Reshaping a minibinder for a Trapa pentatricopeptide repeat protein

The binder covers a long, mostly helical surface on a pentatricopeptide repeat-containing protein from Trapa, where nonpolar patches alternate with polar and charged side chains.

Target: MYASCLSSAESDSFIDLPDCKHDPVRSVFKKMPKRNVVAWNTLITWYVRTERYTKTISQFRMMIKTVIKPSPVSFINVFPAVSGVGRIKLANYLYGLVLKLGHDFVGDLYIISSTIVMYAELGCLDIARKIFELWRSTRKF

Starting binder, with 66 residues and two helices: MKLSSEEEDKEFEEYLKKFKSRYKKVTKKRDEILAALVKKLENGDTDEDKIFEIMKKADDVVKIVK

Predicted structure:
């Protein structure tokens, strides 16, 4: 029997295969009675550090779907996955979401810097430079 | 006041380089905390309050850089 995690012929919603059952971070996450943003960030971080970019993005989407407001850390953890899969449209959506969330997010040096790096890694240097110039004063303080 | 095109490119590149270096240090610390959490979970430790405290610690490391 080989990697049946790649088999998508049967169902859209089904349980992970045996190797996925030894995911201790996912296991603890599922058992938590209340899954706050810190728990979601931990799961997202686990997937991005193990270079599972598609899962990183899907868990970020699931967090939003369950009406959990992303924190600055949520964006910082998901941005490398977006540039890793090369999805410019998703980068535009996430940057738009950062702008909508207001001053606590757009004034955060790490969020703005990570956004610039995400676009630069996607090859969108004109957008990266625009953001760099727009937020120049934020970077100084 | 306008910077030359060469000066703007150099400033932009230096900014990216400095940020990537700081980000690497911060994420390395985050990853060390997460690796310690995974080790604790693999040893069968299930104290939910301590597990959440470690999760929060890893989360807070990323917030510190301002």
């Amino acid at each position: 029997m080989y990697a049946s995690c790649l088999s998508s012929a049967e169902s859209d919603s089904f349980i992970d295969l045996p190797d996925c059952k030894h995911d201790p971070v996912r296991s603890v996450f599922k058992k938590m009675p209340k899954r706050n943003v810190v728990a979601w960030n931990t799961l997202i971080t686990w997937y991005v550090r193990t270079e599972r970019y598609t899962k990183t993005i899907s868990q970020f989407r699931m967090m939003i779907k369950t009406v959990i407001k992303p924190s600055p850390v949520s964006f910082i953890n998901v941005f490398p996955a977006v540039s890793g899969v090369g999805r410019i449209k998703l980068a535009n959506y996430l940057y738009g979401l950062v702008l909508k969330l207001g001053h606590d997010f757009v004034g955060d040096l790490y969020i703005i810097s990570s956004t610039i790096v995400m676009y630069a890694e996607l090859g969108c240097l004109d957008i990266a430079r625009k953001i760099f110039e727009l937020w120049r004063s934020t970077r100084k303080f | 006041m306008k910077l030359s095109s060469e000066e703007e490119d150099k400033e932009f590149e230096e900014y990216l380089k400095k940020f990537k270096s700081r980000y690497k240090k911060v994420t390395k610390k985050r990853d060390e905390i997460l690796a310690a959490l995974v080790k604790k979970l693999e040893n069968g430790d299930t104290d939910e309050d301590k597990i959440f405290e470690i999760m929060k610690k890893a989360d807070d490391v990323v917030k510190i850089v301002k």

Every structure here, and every gain, loss or neutral effect, is computed rather than measured. Binder residues are identified by position, while names such as S113 always belong to the target. Each trial modifies the parent sequence, the best design so far, and is compared with it. Only improvements are carried forward.

Trial 1. Does binding survive Y to K at position 15 and A to M at position 35 intact? The tyrosine hydrogen-bonds to S113 and lies against I116, F132 and R139; the alanine grazes R49.

Result: No, predicted binding weakens. Lysine retains only F132, and methionine finds no lasting partner. Losing the broad aromatic ring probably contributes.

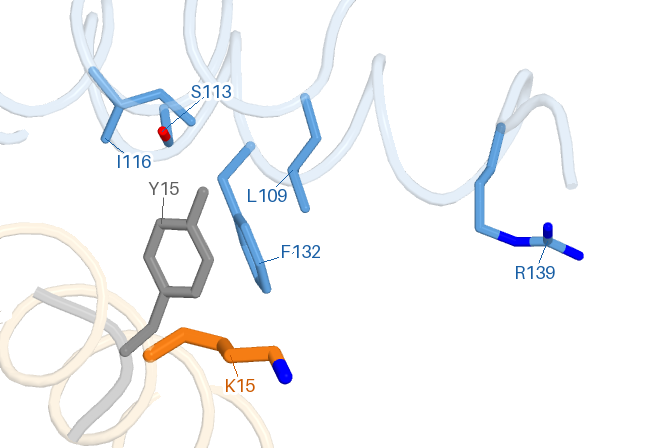
Y to K at position 15 near S113, I116 and F132, with the old side chain gray, the new one orange and target residues blue. Dashes in these pictures mark polar contacts in a single prediction; the text counts only contacts that most of the models share.

Trial 2. How would you characterise the impact of Y to M at position 15 and M to H at position 55? These remove the same tyrosine and a methionine resting on T42.

Result: The modelled bound state is destabilised. The binder shifts, and although histidine hydrogen-bonds to T42, position 15 again retains only F132. A flexible chain seems a poor substitute for the ring.

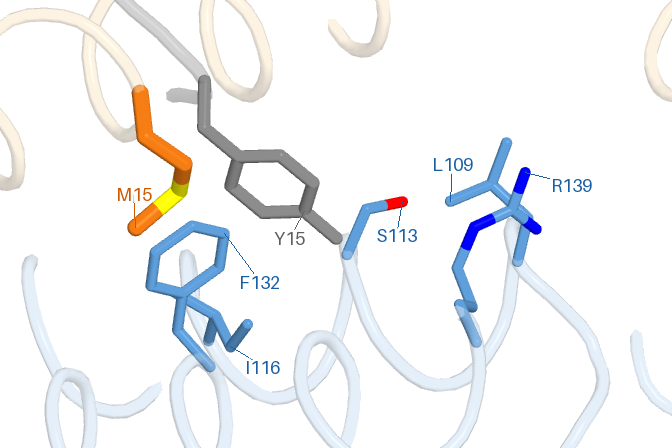
Y to M at position 15 near S113, I116 and F132.

Trial 3. Could you say whether F to H at position 19, K to N at 20, D to N at 59 and V to I at 62 are favourable together? The phenylalanine contacts Y110, S113, S114 and V117; the lysine, V117; the aspartate, V38, N41 and V73; the valine, V73 and I76.

Result: No, they are predicted to be unfavourable. Positions 19 and 59 gain hydrogen bonds, but position 20 nearly loses V117 and position 15 loses its bond to S113, which may outweigh the gains.

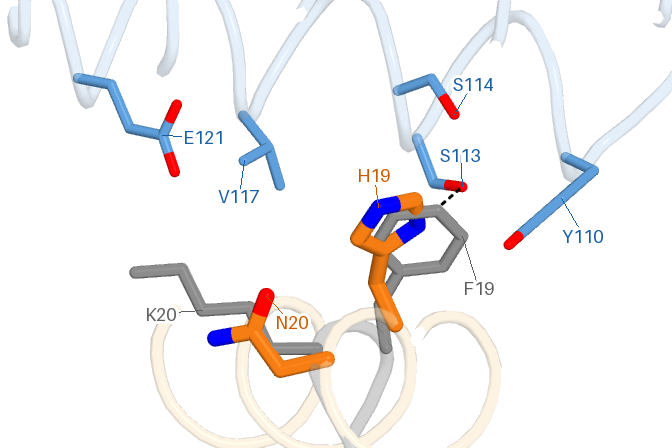
F to H at position 19 and K to N at 20 near Y110, S113 and V117.

Trial 4. If you tried D to Q at position 9, removing a salt bridge to R129, what would you anticipate?

Result: Essentially no change in predicted binding. Glutamine hydrogen-bonds to R129, so the charge appears dispensable.

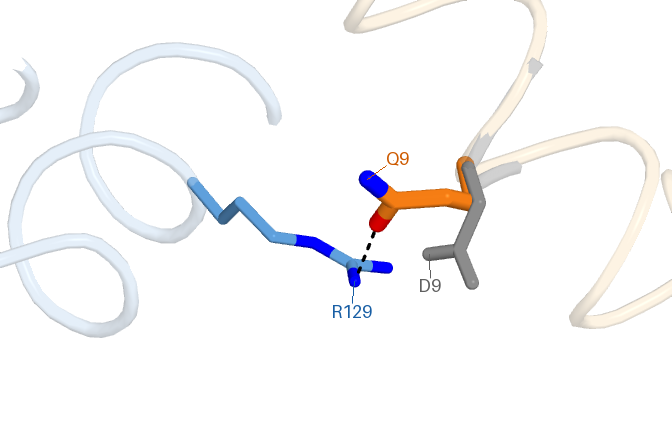
D to Q at position 9 beside R129.

Trial 5. Does binding survive F to T at position 12, F to L at 19, Y to F at 23 and D to N at 59? Position 12 sits against I116, A128, R129 and F132, positions 19 and 23 share Y110, and position 59 hydrogen-bonds to N41.

Result: No, predicted binding weakens greatly, and no reliable placement emerges. Removing the well-packed ring at position 12 is one plausible cause.

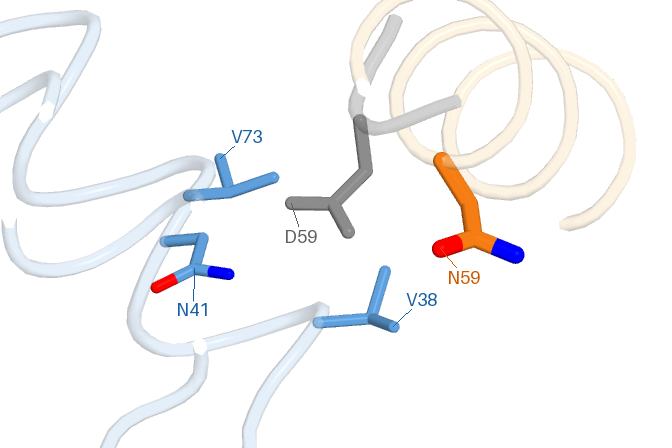
D to N at position 59, overlaid on the parent's pose near V38, N41 and V73.

Trial 6. How does D to S at position 9, shortening the partner of R129, affect the bound state?

Result: The computed bound state is about as stable. Serine scarcely reaches R129, again suggesting that this salt bridge adds little.

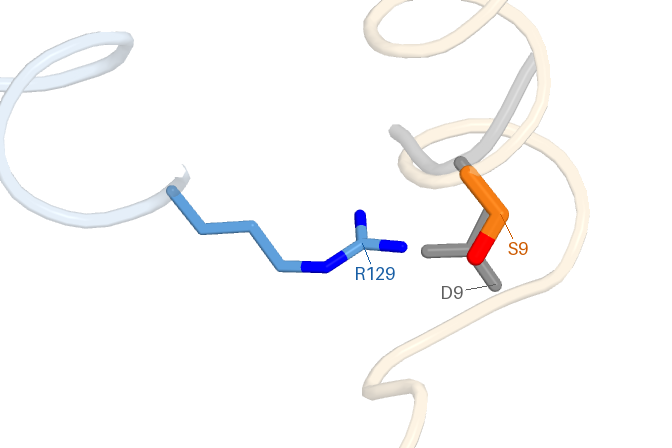
D to S at position 9 beside R129.

Trial 7. Is it favourable to combine D to L at position 9, F to V at 19, L to V at 34 and D to Y at 59? The original residues contact, respectively, R129, the patch around S113, the trio T45, W46 and R49, and the patch around N41.

Result: No, the prediction is strongly unfavourable, with no dependable binding arrangement. Tyrosine may crowd the N41 site while the valines leave gaps.

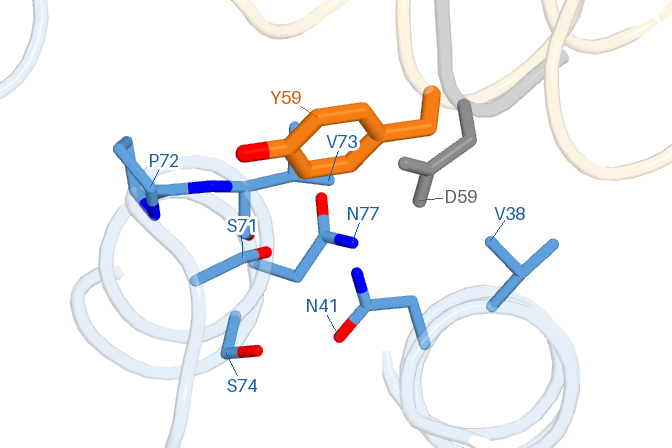
D to Y at position 59, overlaid on the parent's pose near V38, N41 and V73.

Trial 8. What would you expect from D to E at position 9, E to R at 11, L to F at 16 and A to V at 35? The original acids pair with R129 and R136 respectively, the leucine brushes I116, V117 and A120, and the alanine grazes R49.

Result: A decline in predicted binding. Position 9 keeps its bridge and phenylalanine meets V117 and A120, but the new arginine sits near R136, where like charges probably repel.

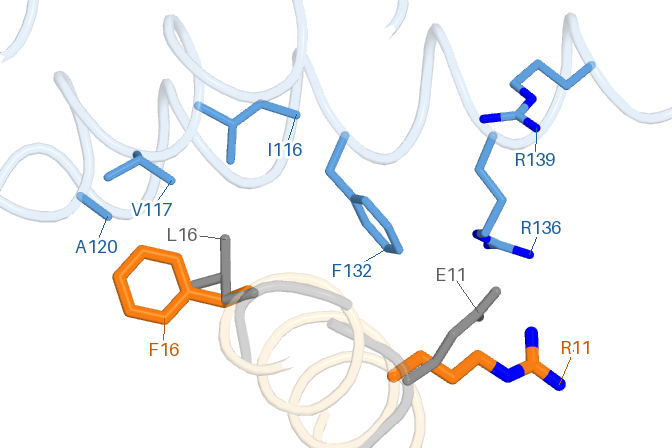
E to R at position 11 and L to F at 16 near V117, A120, F132 and R136.

Trial 9. Does binding withstand Y to F at position 15, L to I at 34, L to D at 41 and F to V at 52? Position 15 bonds to S113, 34 lies against W46, 41 covers P24 and V28, and 52 covers N36 and V38.

Result: No, modelled binding weakens sharply. The binder shifts; positions 15 and 34 stay packed, valine moves to V28, and aspartate makes no lasting contact. A charge probably suits the nonpolar P24 and V28 patch poorly.

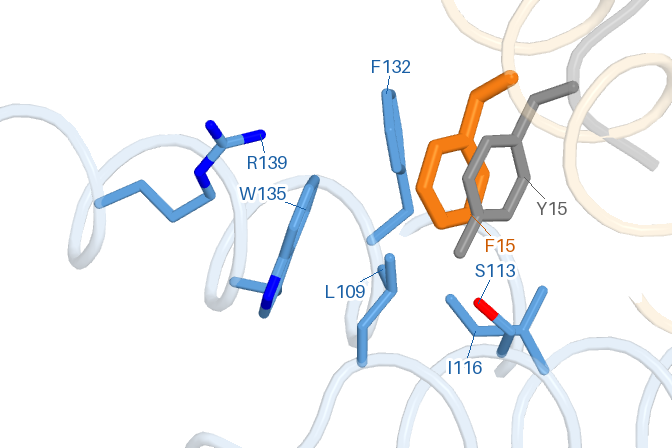
Y to F at position 15 near S113, F132 and W135.

Trial 10. How would you characterise E to M at position 11 with D to L at position 59? The glutamate pairs with R136, and the aspartate hydrogen-bonds to N41.

Result: The predicted bound state is greatly destabilised, and its geometry is uncertain. Neither new side chain can form those polar links, which may explain the loss.

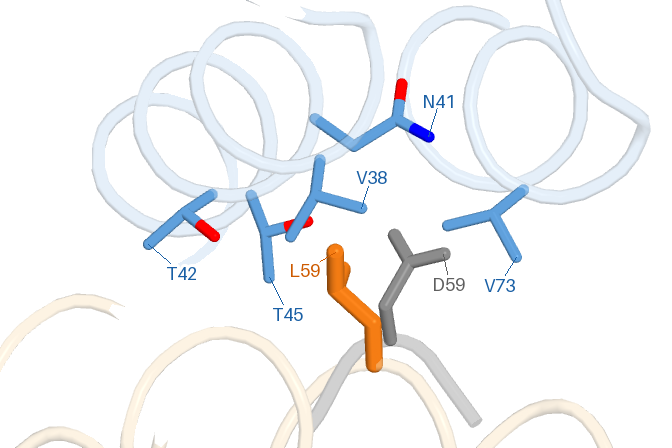
D to L at position 59 near V38, N41 and T42.

Trial 11. Could you say whether E to M at position 48 is favourable? The glutamate only skims P33.

Result: Yes, it is predicted to be favourable, and it enters the parent sequence. Methionine settles against V28, probably extending the nonpolar interface.

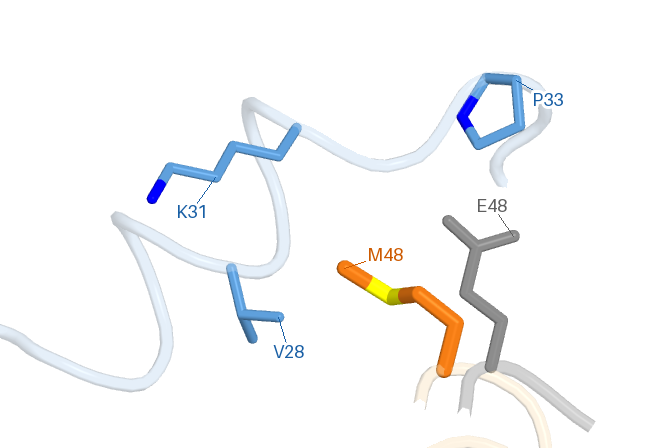
E to M at position 48 near V28, K31 and P33.

Trial 12. What would you anticipate from L to V at position 16, F to L at 19, L to F at 34 and K to R at 63? Their present contacts include, respectively, A120 (lightly), Y110, W46 and V73.

Result: A decline in computed binding. Position 34 adds V25 and T42, and arginine pairs with D108, but position 19 loses Y110 and S114, and position 15 loses S113. Looser packing there may cancel the gains.

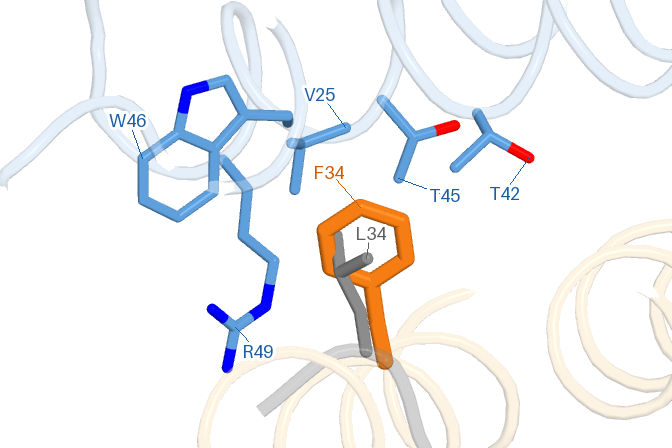
L to F at position 34 near V25, T42, W46 and R49.

Trial 13. Does binding survive L to V at position 37 and I to T at position 64 intact? The leucine just reaches T42, and the isoleucine just reaches Y110.

Result: No, predicted binding weakens greatly, and the binder cannot be placed reliably. Such faint contacts do not explain the loss.

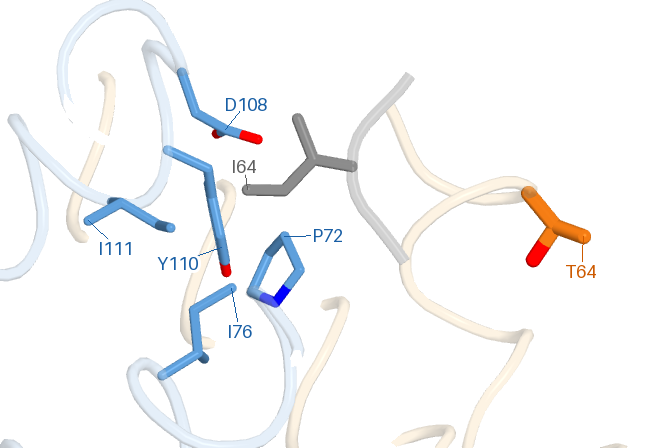
I to T at position 64, overlaid on the parent's pose near D108 and Y110.

Trial 14. What is the impact of I to V at position 64 alone, at the fringe of Y110?

Result: Modelled stability is essentially unaltered. Valine has no persistent target contact, suggesting that this position contributes little directly.

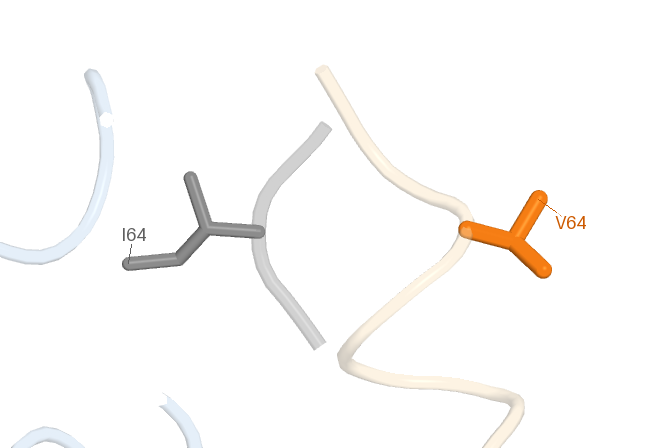
I to V at position 64, with the old binder overlaid on the new pose.

Trial 15. Is M to F at position 55 a favourable replacement? The methionine nestles against M32 and T42.

Result: No, it is predicted to be very unfavourable. Phenylalanine touches A39 and T42 but loses M32, and contacts with R49 and V73 disappear elsewhere. The rigid ring probably fits less well than a flexible chain.

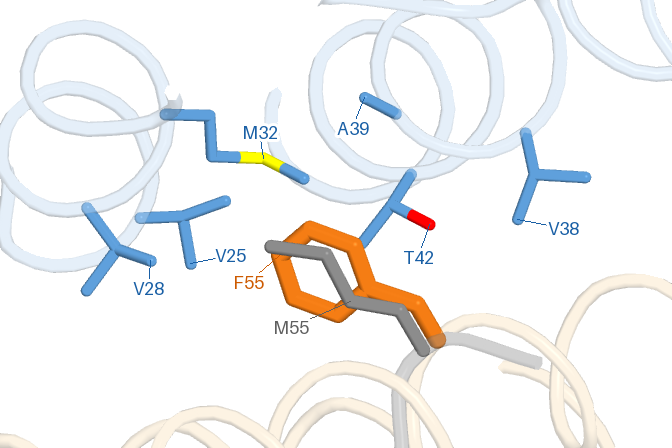
M to F at position 55 near M32, A39 and T42.

Trial 16. What if you tried F to H at position 19, T to G at 27, L to V at 41 and D to N at 59? The phenylalanine lies along Y110, S113, S114 and V117, and the threonine has no regular partner. The leucine covers P24, V25 and V28, and the aspartate bonds to N41.

Result: An improvement in predicted binding, so all four join the parent sequence. Asparagine hydrogen-bonds to N41, T42 and the V38 backbone, and glycine's backbone bonds to R49. Histidine keeps S113, while valine keeps P24 and V28. The added bonds may help, but the same replacements at 19 and 59 appear in unfavourable trial 3, so context seems to matter.

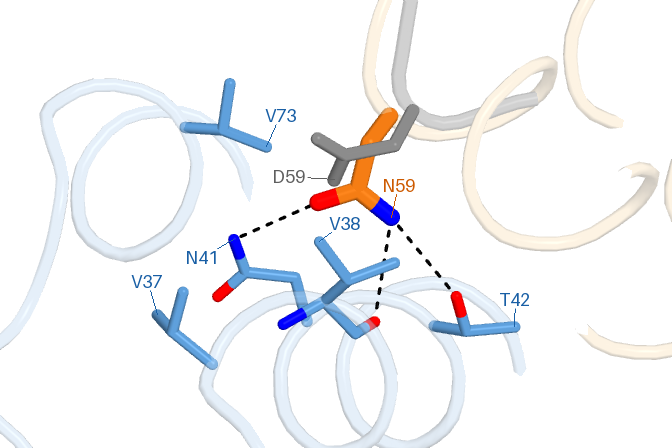
D to N at position 59 near V38, N41 and T42.

Trial 17. Does binding survive F to L at position 52 and M to T at position 55? The phenylalanine touches N36 and V38; the methionine touches M32, A39 and T42.

Result: No, computed binding weakens sharply. Leucine meets M32, threonine meets V38 and T42, and position 59 loses its bond to N41. The smaller pair may seat the second helix less well.

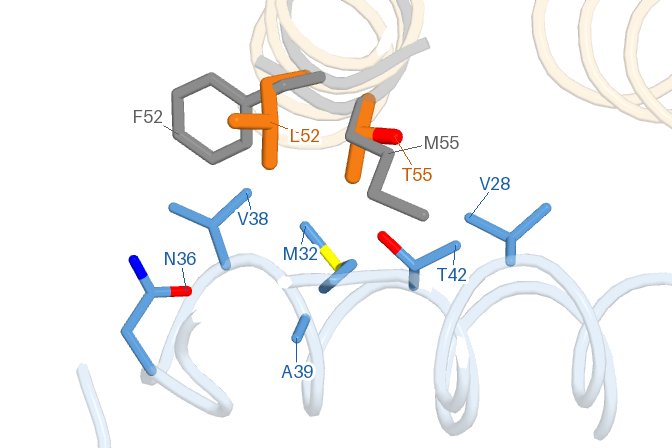
F to L at position 52 and M to T at 55 near M32, V38 and T42.

Trial 18. How would you characterise D to K at position 49, where the aspartate has no lasting target contact?

Result: The predicted bound state is severely destabilised, with no trustworthy placement. Direct contacts offer no explanation, though reversing the charge might disturb the binder's own helix.

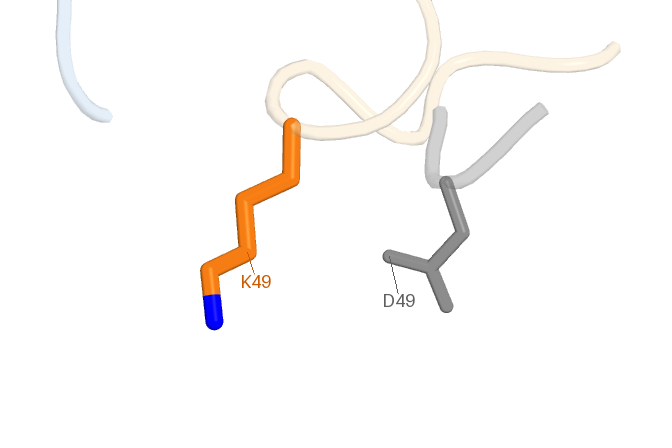
D to K at position 49, overlaid on the parent's pose.

Trial 19. Could you say whether R to Q at position 30 with E to R at position 42 is favourable? The original arginine touches T45 and hydrogen-bonds to N77; the glutamate has no stable partner on the target.

Result: Yes, the prediction is favourable, and both are kept. Glutamine preserves both contacts, and the new arginine bonds to the K21 backbone. Position 19 gains a bond to S113, while position 23 trades its bonds to Y110 and S113 for the I76 backbone. These links may help, but neither replacement is tested alone.

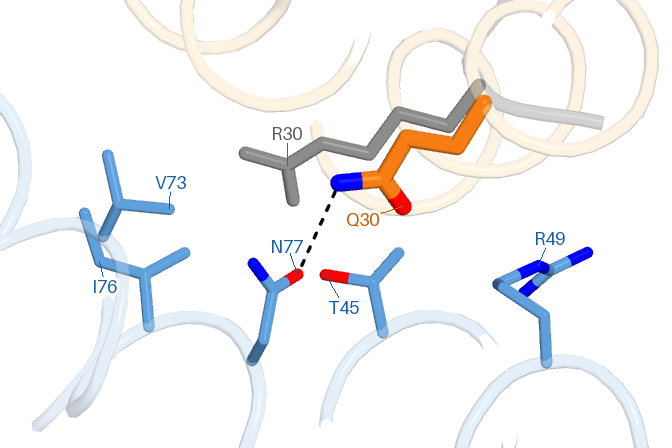
R to Q at position 30 near T45 and N77.

The best design combines trials 11, 16 and 19 and is predicted to bind far better than the start, with a confidently modelled interface.

Final binder: MKLSSEEEDKEFEEYLKKHKSRYKKVGKKQDEILAALVKKVRNGDTDMDKIFEIMKKANDVVKIVK

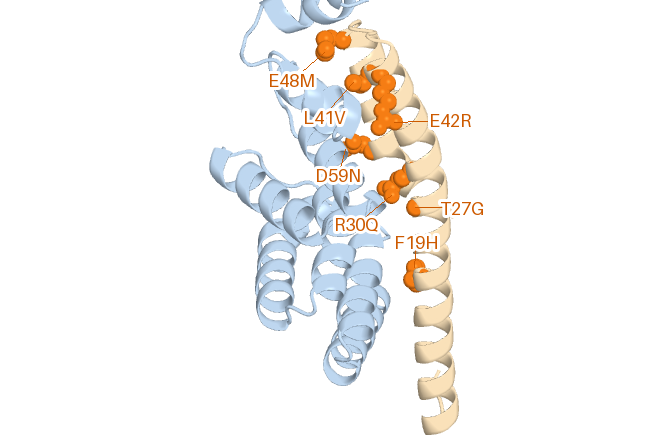
The final complex, with the target pale blue, the binder pale orange and side chains that differ from the start as orange spheres.

What does this target want from a binder? Along the first helix, the predictions favour aromatic rings at positions 12 and 15 against F132, histidine at 19 beside S113, and tyrosine at 23 against I76 and P80. They favour nonpolar residues at 34, 37, 38 and 41 over W46, P24, V25 and V28, supported by an acid at 11 and hydrogen-bonding residues at 30 and 42. On the second helix, they favour methionines at 48 and 55, phenylalanine at 52, and a compact polar residue such as asparagine at 59. Position 9 tolerates neutral polar replacements.

The predictions argue against phenylalanine at 55 and lysine at 49, each tested alone. With less certainty, because these replacements come in groups, they also discourage removing the rings at 12 and 15, or placing a positive charge at 11, an acid at 41 or a bulky hydrophobic side chain at 59.